Client: The site centres on a phenylalanine displayed on one of the target's helices. The target is hemerythrin from Noviherbaspirillum, possibly just one domain of it.

Target sequence: MSTLVWSPQMELGIPGMDSAHQAFFAELAHIAAAPDDQFGALFFLLIAKLERDFEEEEELMERIDFPALNSHREQHARVLSGLHHVVPHVMNGNIGIGRHAIELLQEWFLFHLTTMDLALAVALDMNPGRGDLAASPTISPKPEPPQNRAAG

Starting minibinder, 63 residues: FEGIFDGKFEIQIEAVNTLKAVAGNSEKVKKKFLRMLQILKDNGLLDSLSDEEYDKVIKAAKS

How do they fit together?

Consultant: That phenylalanine is target F111, and binder K8, I11, Q12 and L40 gather around it. The binder engages the site with its N-terminal loop, two helices and the loop after them. All structures and binding changes here are computed predictions, with nothing measured in a lab.

Client: The first step combines L19→N, M36→Q and I39→L. Should that count as a gain of binding?

Consultant: No, it is predicted to lose binding. Binder L19 rests on target L118, A119 and V122, whereas asparagine only grazes the last two. Q36 adds a hydrogen bond to the target's Q9 backbone, and L39 trades target L110 for M10. Poorer hydrophobic cover at 19 may contribute, but the three effects are entangled.

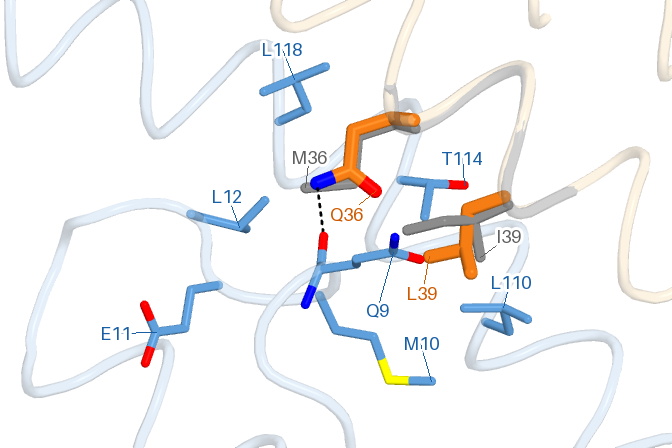
M36→Q and I39→L near target Q9, M10 and T114, with old side chains gray, new ones orange and target residues blue. These views use one predicted model apiece and draw its polar contacts as dashes; the description keeps to bonds found in a majority of the models.

Client: What is the net effect of N43→K on the running best?

Consultant: No net effect is predicted. Both side chains lie against target L4 and L110 from the binder's second helix, and the new charge finds no partner.

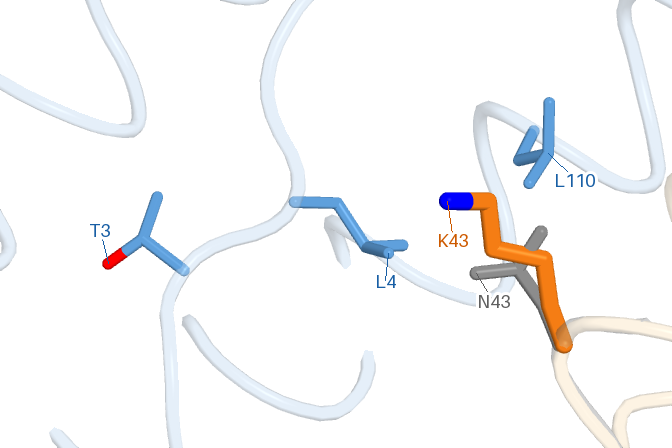
N43→K beside target L4 and L110.

Client: Is the I4→L version a better binder?

Consultant: No, they are on par in the predictions. Either isomer covers target V79 and W108 from the N-terminal loop, although binder F1 loses touch with target V79. We keep isoleucine.

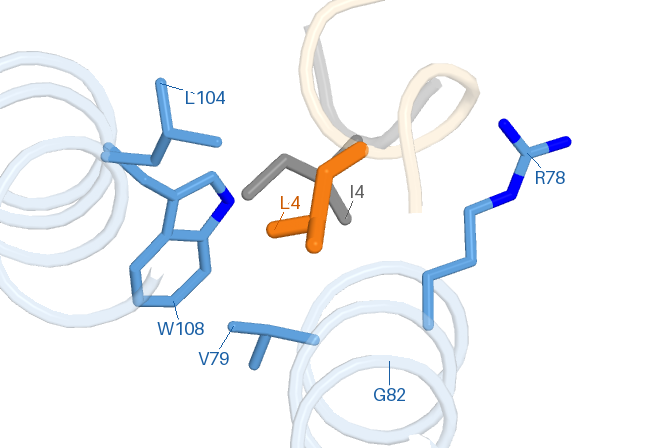
I4→L with target V79, L104 and W108.

Client: What do R35→Y, M36→V and I39→F do to affinity?

Consultant: They lower predicted affinity sharply. In the second helix, tyrosine gives up the arginine's hydrogen bond to the target's Q9 backbone, and the short valine reaches target T114 but no longer L118. F39 adds contact with target M10, yet binder K43's position, still asparagine here, loses target L110. No single substitution can be blamed.

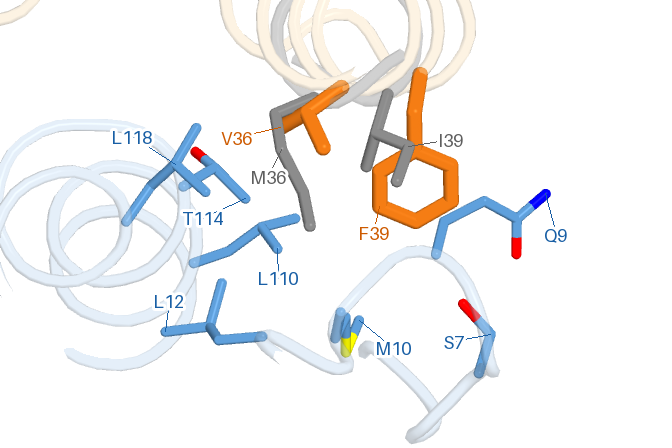
M36→V and I39→F among target Q9, M10, T114 and L118.

Client: Is the variant with F5→L, F33→V and L40→F worse at binding?

Consultant: Yes, it is predicted to be far worse. Originally, binder F5 meets target E107 and W108, F33 meets target L118, and L40 sits among target L110, F111 and T114. The variant has no reliable placement on the target, so its contacts cannot explain the loss.

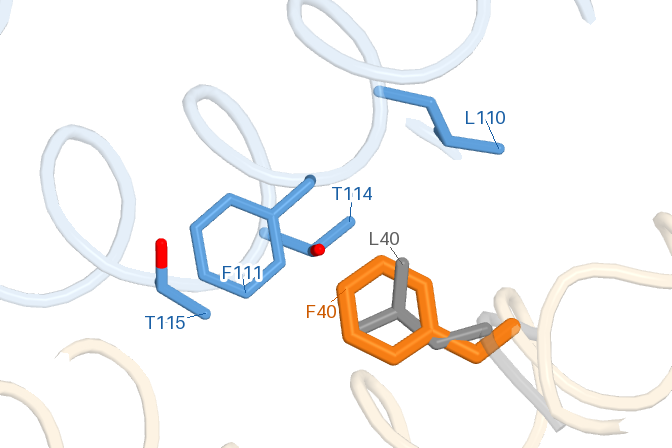
L40→F by target L110, F111 and T114.

Client: Do E2→Q, I39→F and L40→F make a gain-of-binding variant?

Consultant: No, the modelled binding weakens. Q2 loses the glutamate's hydrogen bond to target H100, and F40 leaves target F111 while picking up M10. The whole binder shifts, pulling its F1 off target V79, G82 and L83. Two new rings side by side may be too bulky for the original fit.

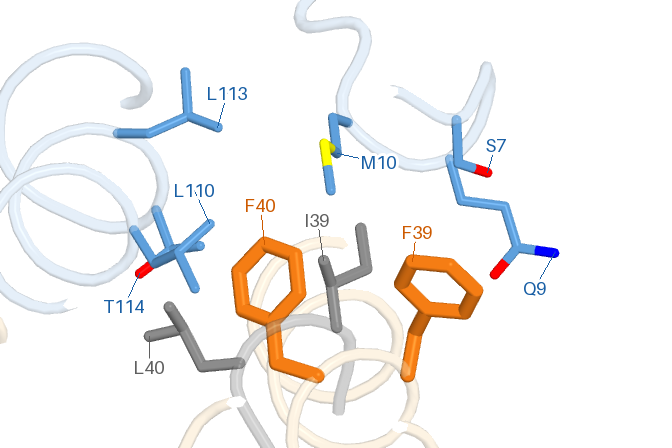
L40→F and I39→F near target Q9, M10 and L110, with the old binder laid onto the new pose.

Client: What is the net effect of I39→P?

Consultant: A net loss in predicted binding. Isoleucine leans on target Q9 and L110, which proline hardly reaches. Proline also lacks a backbone amide hydrogen, so it may disturb the second helix.

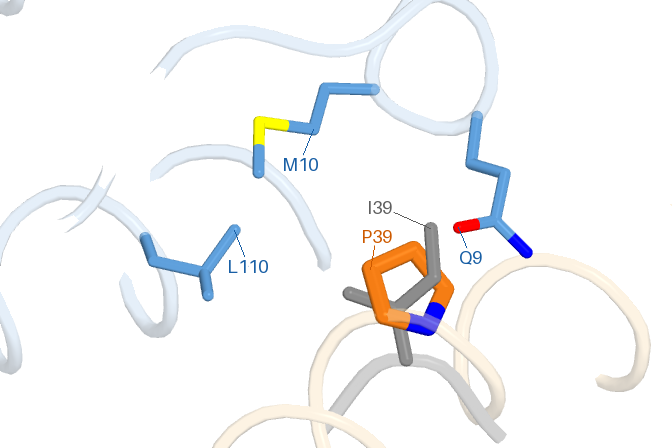
I39→P facing target Q9 and L110.

Client: Does F5→L alone give a better binder than the running best?

Consultant: Yes, it is predicted to be better, and it becomes the running best. Leucine keeps the contacts with target E107 and W108, and neighbouring binder I4 gains target L104, though a little packing is lost elsewhere. The smaller side chain may let the loop settle more closely. This also points to F33→V or L40→F as the trouble in the earlier trio.

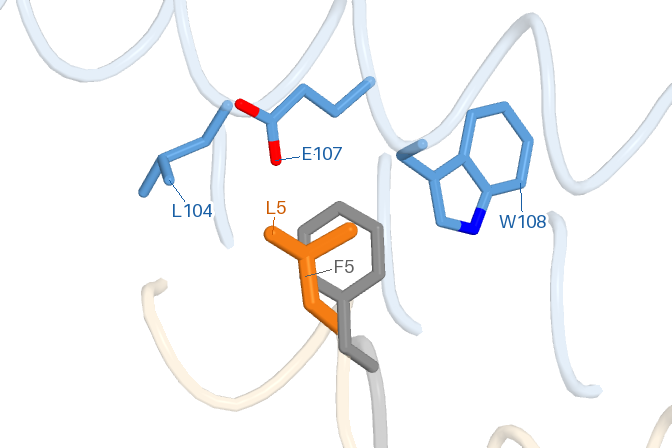
F5→L against target L104, E107 and W108.

Client: What do L5→F and L19→N do to affinity?

Consultant: They lower the computed affinity. With the ring restored, binder I4 loses target L104 again, and N19 only brushes target A119 and V122. Undoing the previous gain could be enough by itself, so the asparagine's share is uncertain.

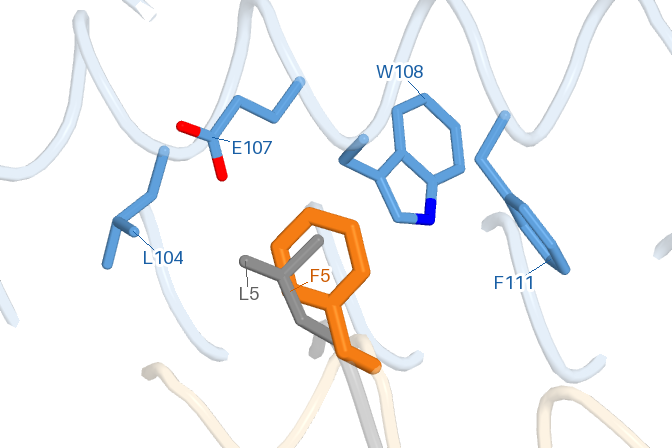
L5→F near target L104, E107 and W108.

Client: Is the V29→I, L40→V and L45→K variant worse?

Consultant: Yes, far worse by prediction. I29 stays on target V122, but V40 loses target L110. K45 replaces packing against target E107 and L110 with a backbone hydrogen bond to E107, and binder N43 leaves target L110 too. Uncovering that leucine plausibly outweighs a new salt bridge between binder K8 and target E107.

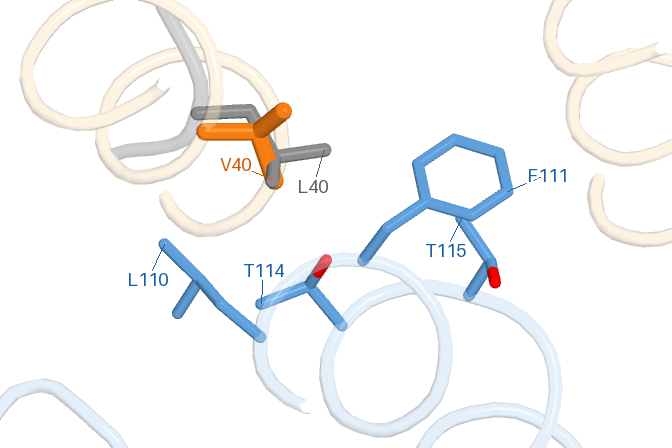
L40→V with target L110, F111 and T114.

Client: Should M36→R be considered a gain-of-binding variant?

Consultant: No, it suffers a large predicted loss. Arginine still touches target T114 and L118 and adds a hydrogen bond to the target's E11 backbone. However, binder K32 abandons target L118 and its hydrogen bond to the target's L12 backbone, pairing with target D125 instead. A long, charged side chain seems to fit poorly here and to displace its neighbour.

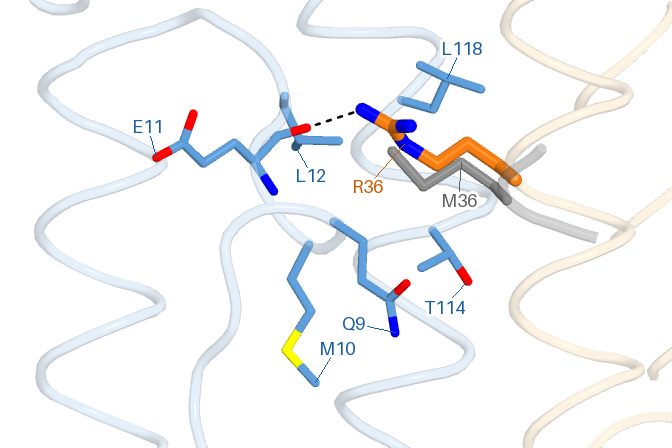
M36→R among target E11, L12, T114 and L118.

Client: What net effect does E2→D have?

Consultant: Essentially none is expected. In the running best, E2 only skims target H100 and L104. Aspartate hydrogen-bonds to the first and rests on the second, which suggests these contacts add little. Glutamate stays.

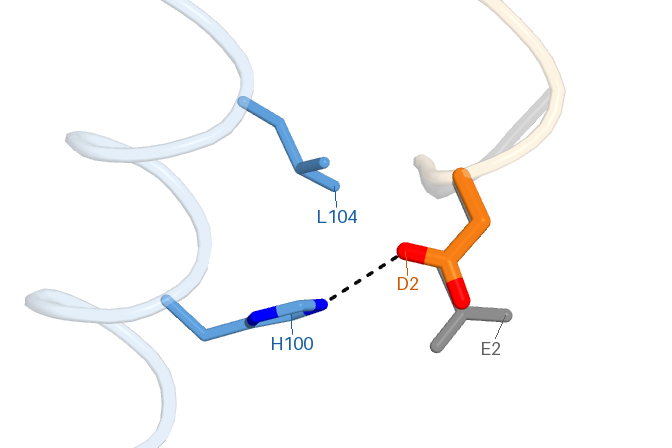
E2→D beside target H100 and L104.

Client: Is the version with A15→E and T18→V the better binder?

Consultant: No, it is predicted to be much poorer. In the first helix, A15 sits against target T115, and T18 against target F66, A68 and A119. Both replacements make only faint contact, and binder I4 loses target W108. A charged group in a tight spot could be prying the helix away, though the valine may share responsibility.

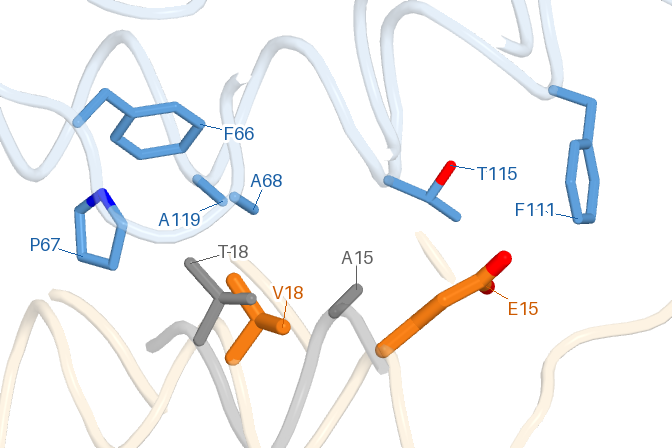
T18→V and A15→E near target F66, A68, T115 and A119.

Client: What does A15→L do to affinity?

Consultant: It lowers it in the prediction. Leucine reaches target A119 as well as T115, but binder Q12 loses target F111 and binder T18 loses target F66. With contacts failing on both sides, I infer that leucine is too large and acts as a wedge.

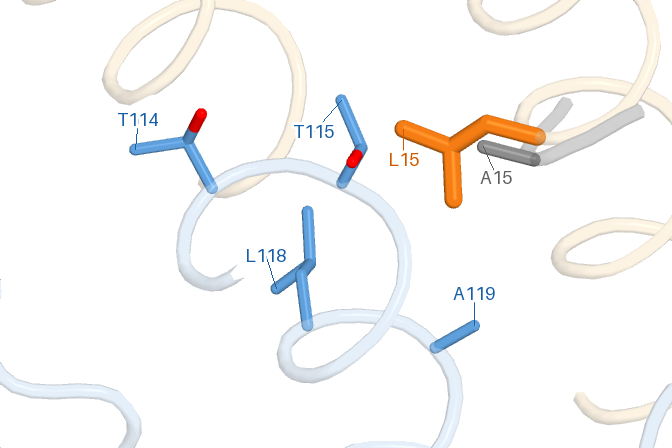
A15→L against target T115 and A119.

Client: Is the F1→W, E2→Y and M36→W variant worse at binding?

Consultant: Yes, the predicted drop is large. W1 covers the same target patch as phenylalanine, while Y2 finds no stable partner. W36 leaves target L118 for Q9 and M10, and binder K32, I39 and N43 all give up contacts. Crowding along the second helix is a plausible cause, but it is not isolated.

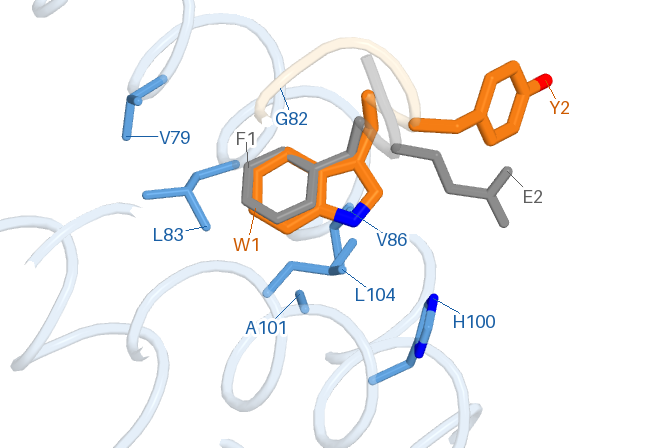
F1→W and E2→Y near target L83, V86, H100 and L104.

Client: Do Q12→M and N43→K give a gain of binding?

Consultant: Yes, they gain predicted binding, and both enter the running best. Binder M12 keeps target F111 and lets go of T115, while K43 keeps target L110 and lets go of L4. Methionine may suit the aromatic ring better than a polar amide does. N43→K was neutral earlier, which hints at methionine, but Q12→M is never seen alone.

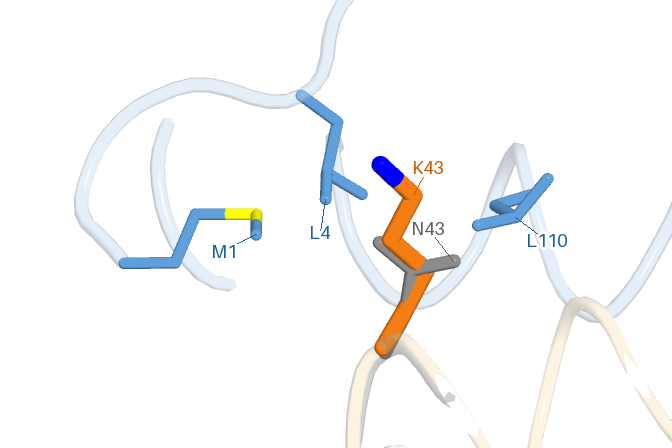
N43→K with target M1, L4 and L110.

Client: What is the net effect of V29→Q, I39→V and L45→A?

Consultant: A large net loss is predicted. Q29 still meets target V122, though with a polar side chain. V39 scarcely reaches target Q9, and A45 all but loses target E107 and L110. Shortening two hydrophobic side chains probably leaves the interface underfilled.

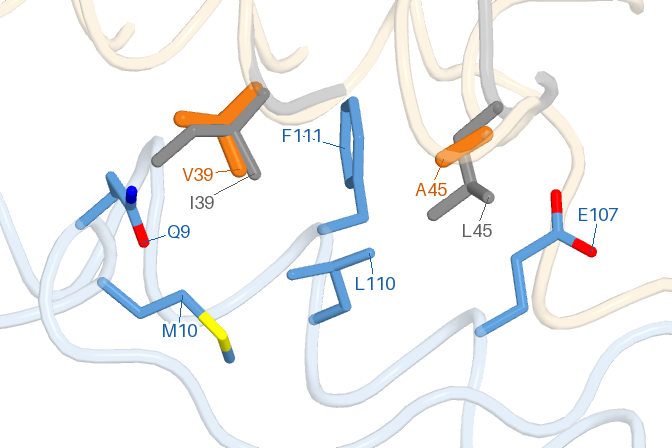
L45→A and I39→V near target Q9, E107 and L110.

Client: Does combining F1→E, V22→N and L45→I give a better binder?

Consultant: No, a poorer one according to the predictions. E1 gives up target G82 and L83, and N22 gives up target P67 and V122. I45 keeps the leucine's partners and adds target F111. The likeliest cost is putting polar groups on two hydrophobic patches.

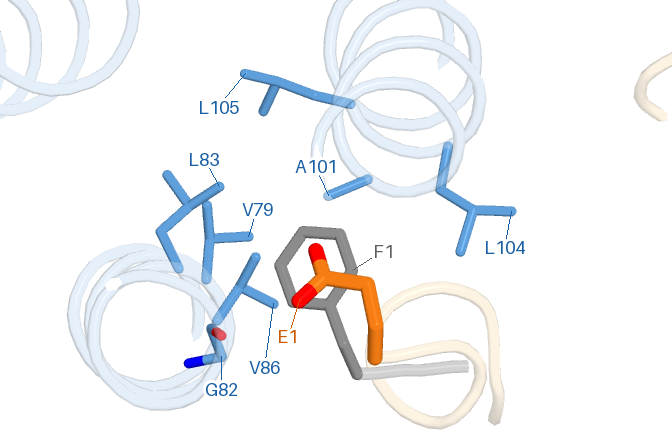
F1→E by target G82, L83, A101 and L104.

Client: What do G3→H, A15→T and I39→L do to affinity?

Consultant: They raise predicted affinity, and all three are carried forward. H3 preserves the backbone hydrogen bond to target R78, T15 stays on target T115, and L39 stays on target Q9. The partners are unchanged, so the contacts do not explain the gain or show which substitution supplies it.

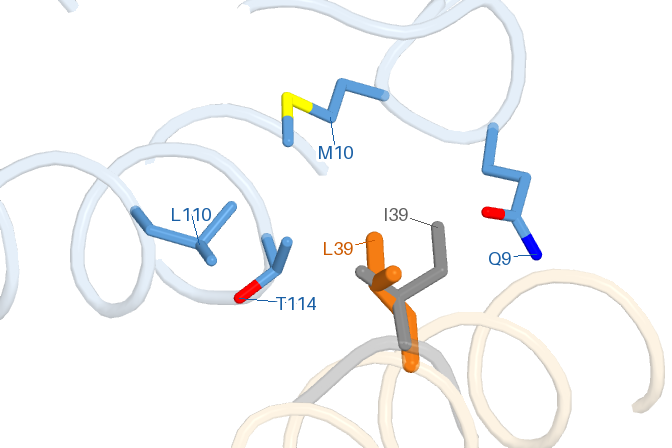
I39→L beside target Q9, M10 and L110.

Client: Which design is best overall?

Consultant: That one, carrying G3→H, F5→L, Q12→M, A15→T, I39→L and N43→K. It is predicted to bind far better than the start, with a confidently modelled interface.

Final sequence: FEHILDGKFEIMIETVNTLKAVAGNSEKVKKKFLRMLQLLKDKGLLDSLSDEEYDKVIKAAKS

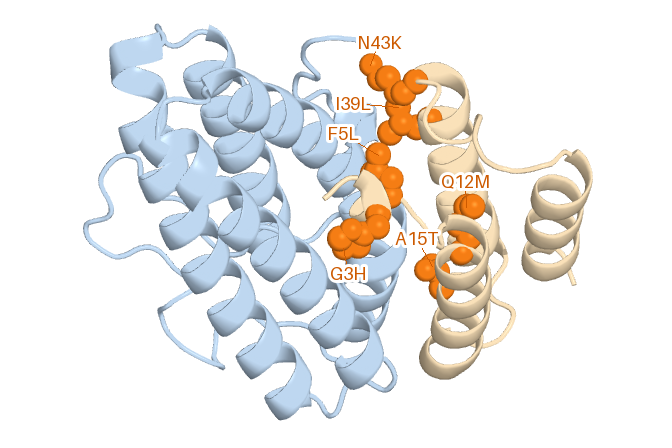
The whole final complex, with the target pale blue, the binder pale orange and side chains that differ from the start as orange spheres.

Client: So what does this target want from a binder?

Consultant: The predictions favor well-fitted hydrophobic side chains. In the binder's N-terminal loop, that means an aromatic residue at 1 over target L83 and A101, isoleucine or leucine at 4, and leucine rather than phenylalanine at 5 beside target W108.

Along the first helix, they favor I11 and probably M12 on target F111, a small residue such as alanine or threonine at 15, and T18, L19 and V22 across the surface from target F66 to V122. Further along, the best design keeps F33 on target L118, M36 on T114, leucine at 39 on Q9, and leucines at 40 and 45 around L110. Its hydrogen bonds run from binder H3, E14 and K32 to target R78, S71 and L12 respectively. Binder positions 2 and 43 tolerate some change.

The clearest things to avoid are arginine at 36, proline at 39 and leucine at 15. Evidence from combined substitutions also argues against resizing L40, shrinking L45, or placing polar residues at 1, 19 and 22. An added hydrogen bond or salt bridge is no guarantee of better predicted binding when the surrounding packing is lost.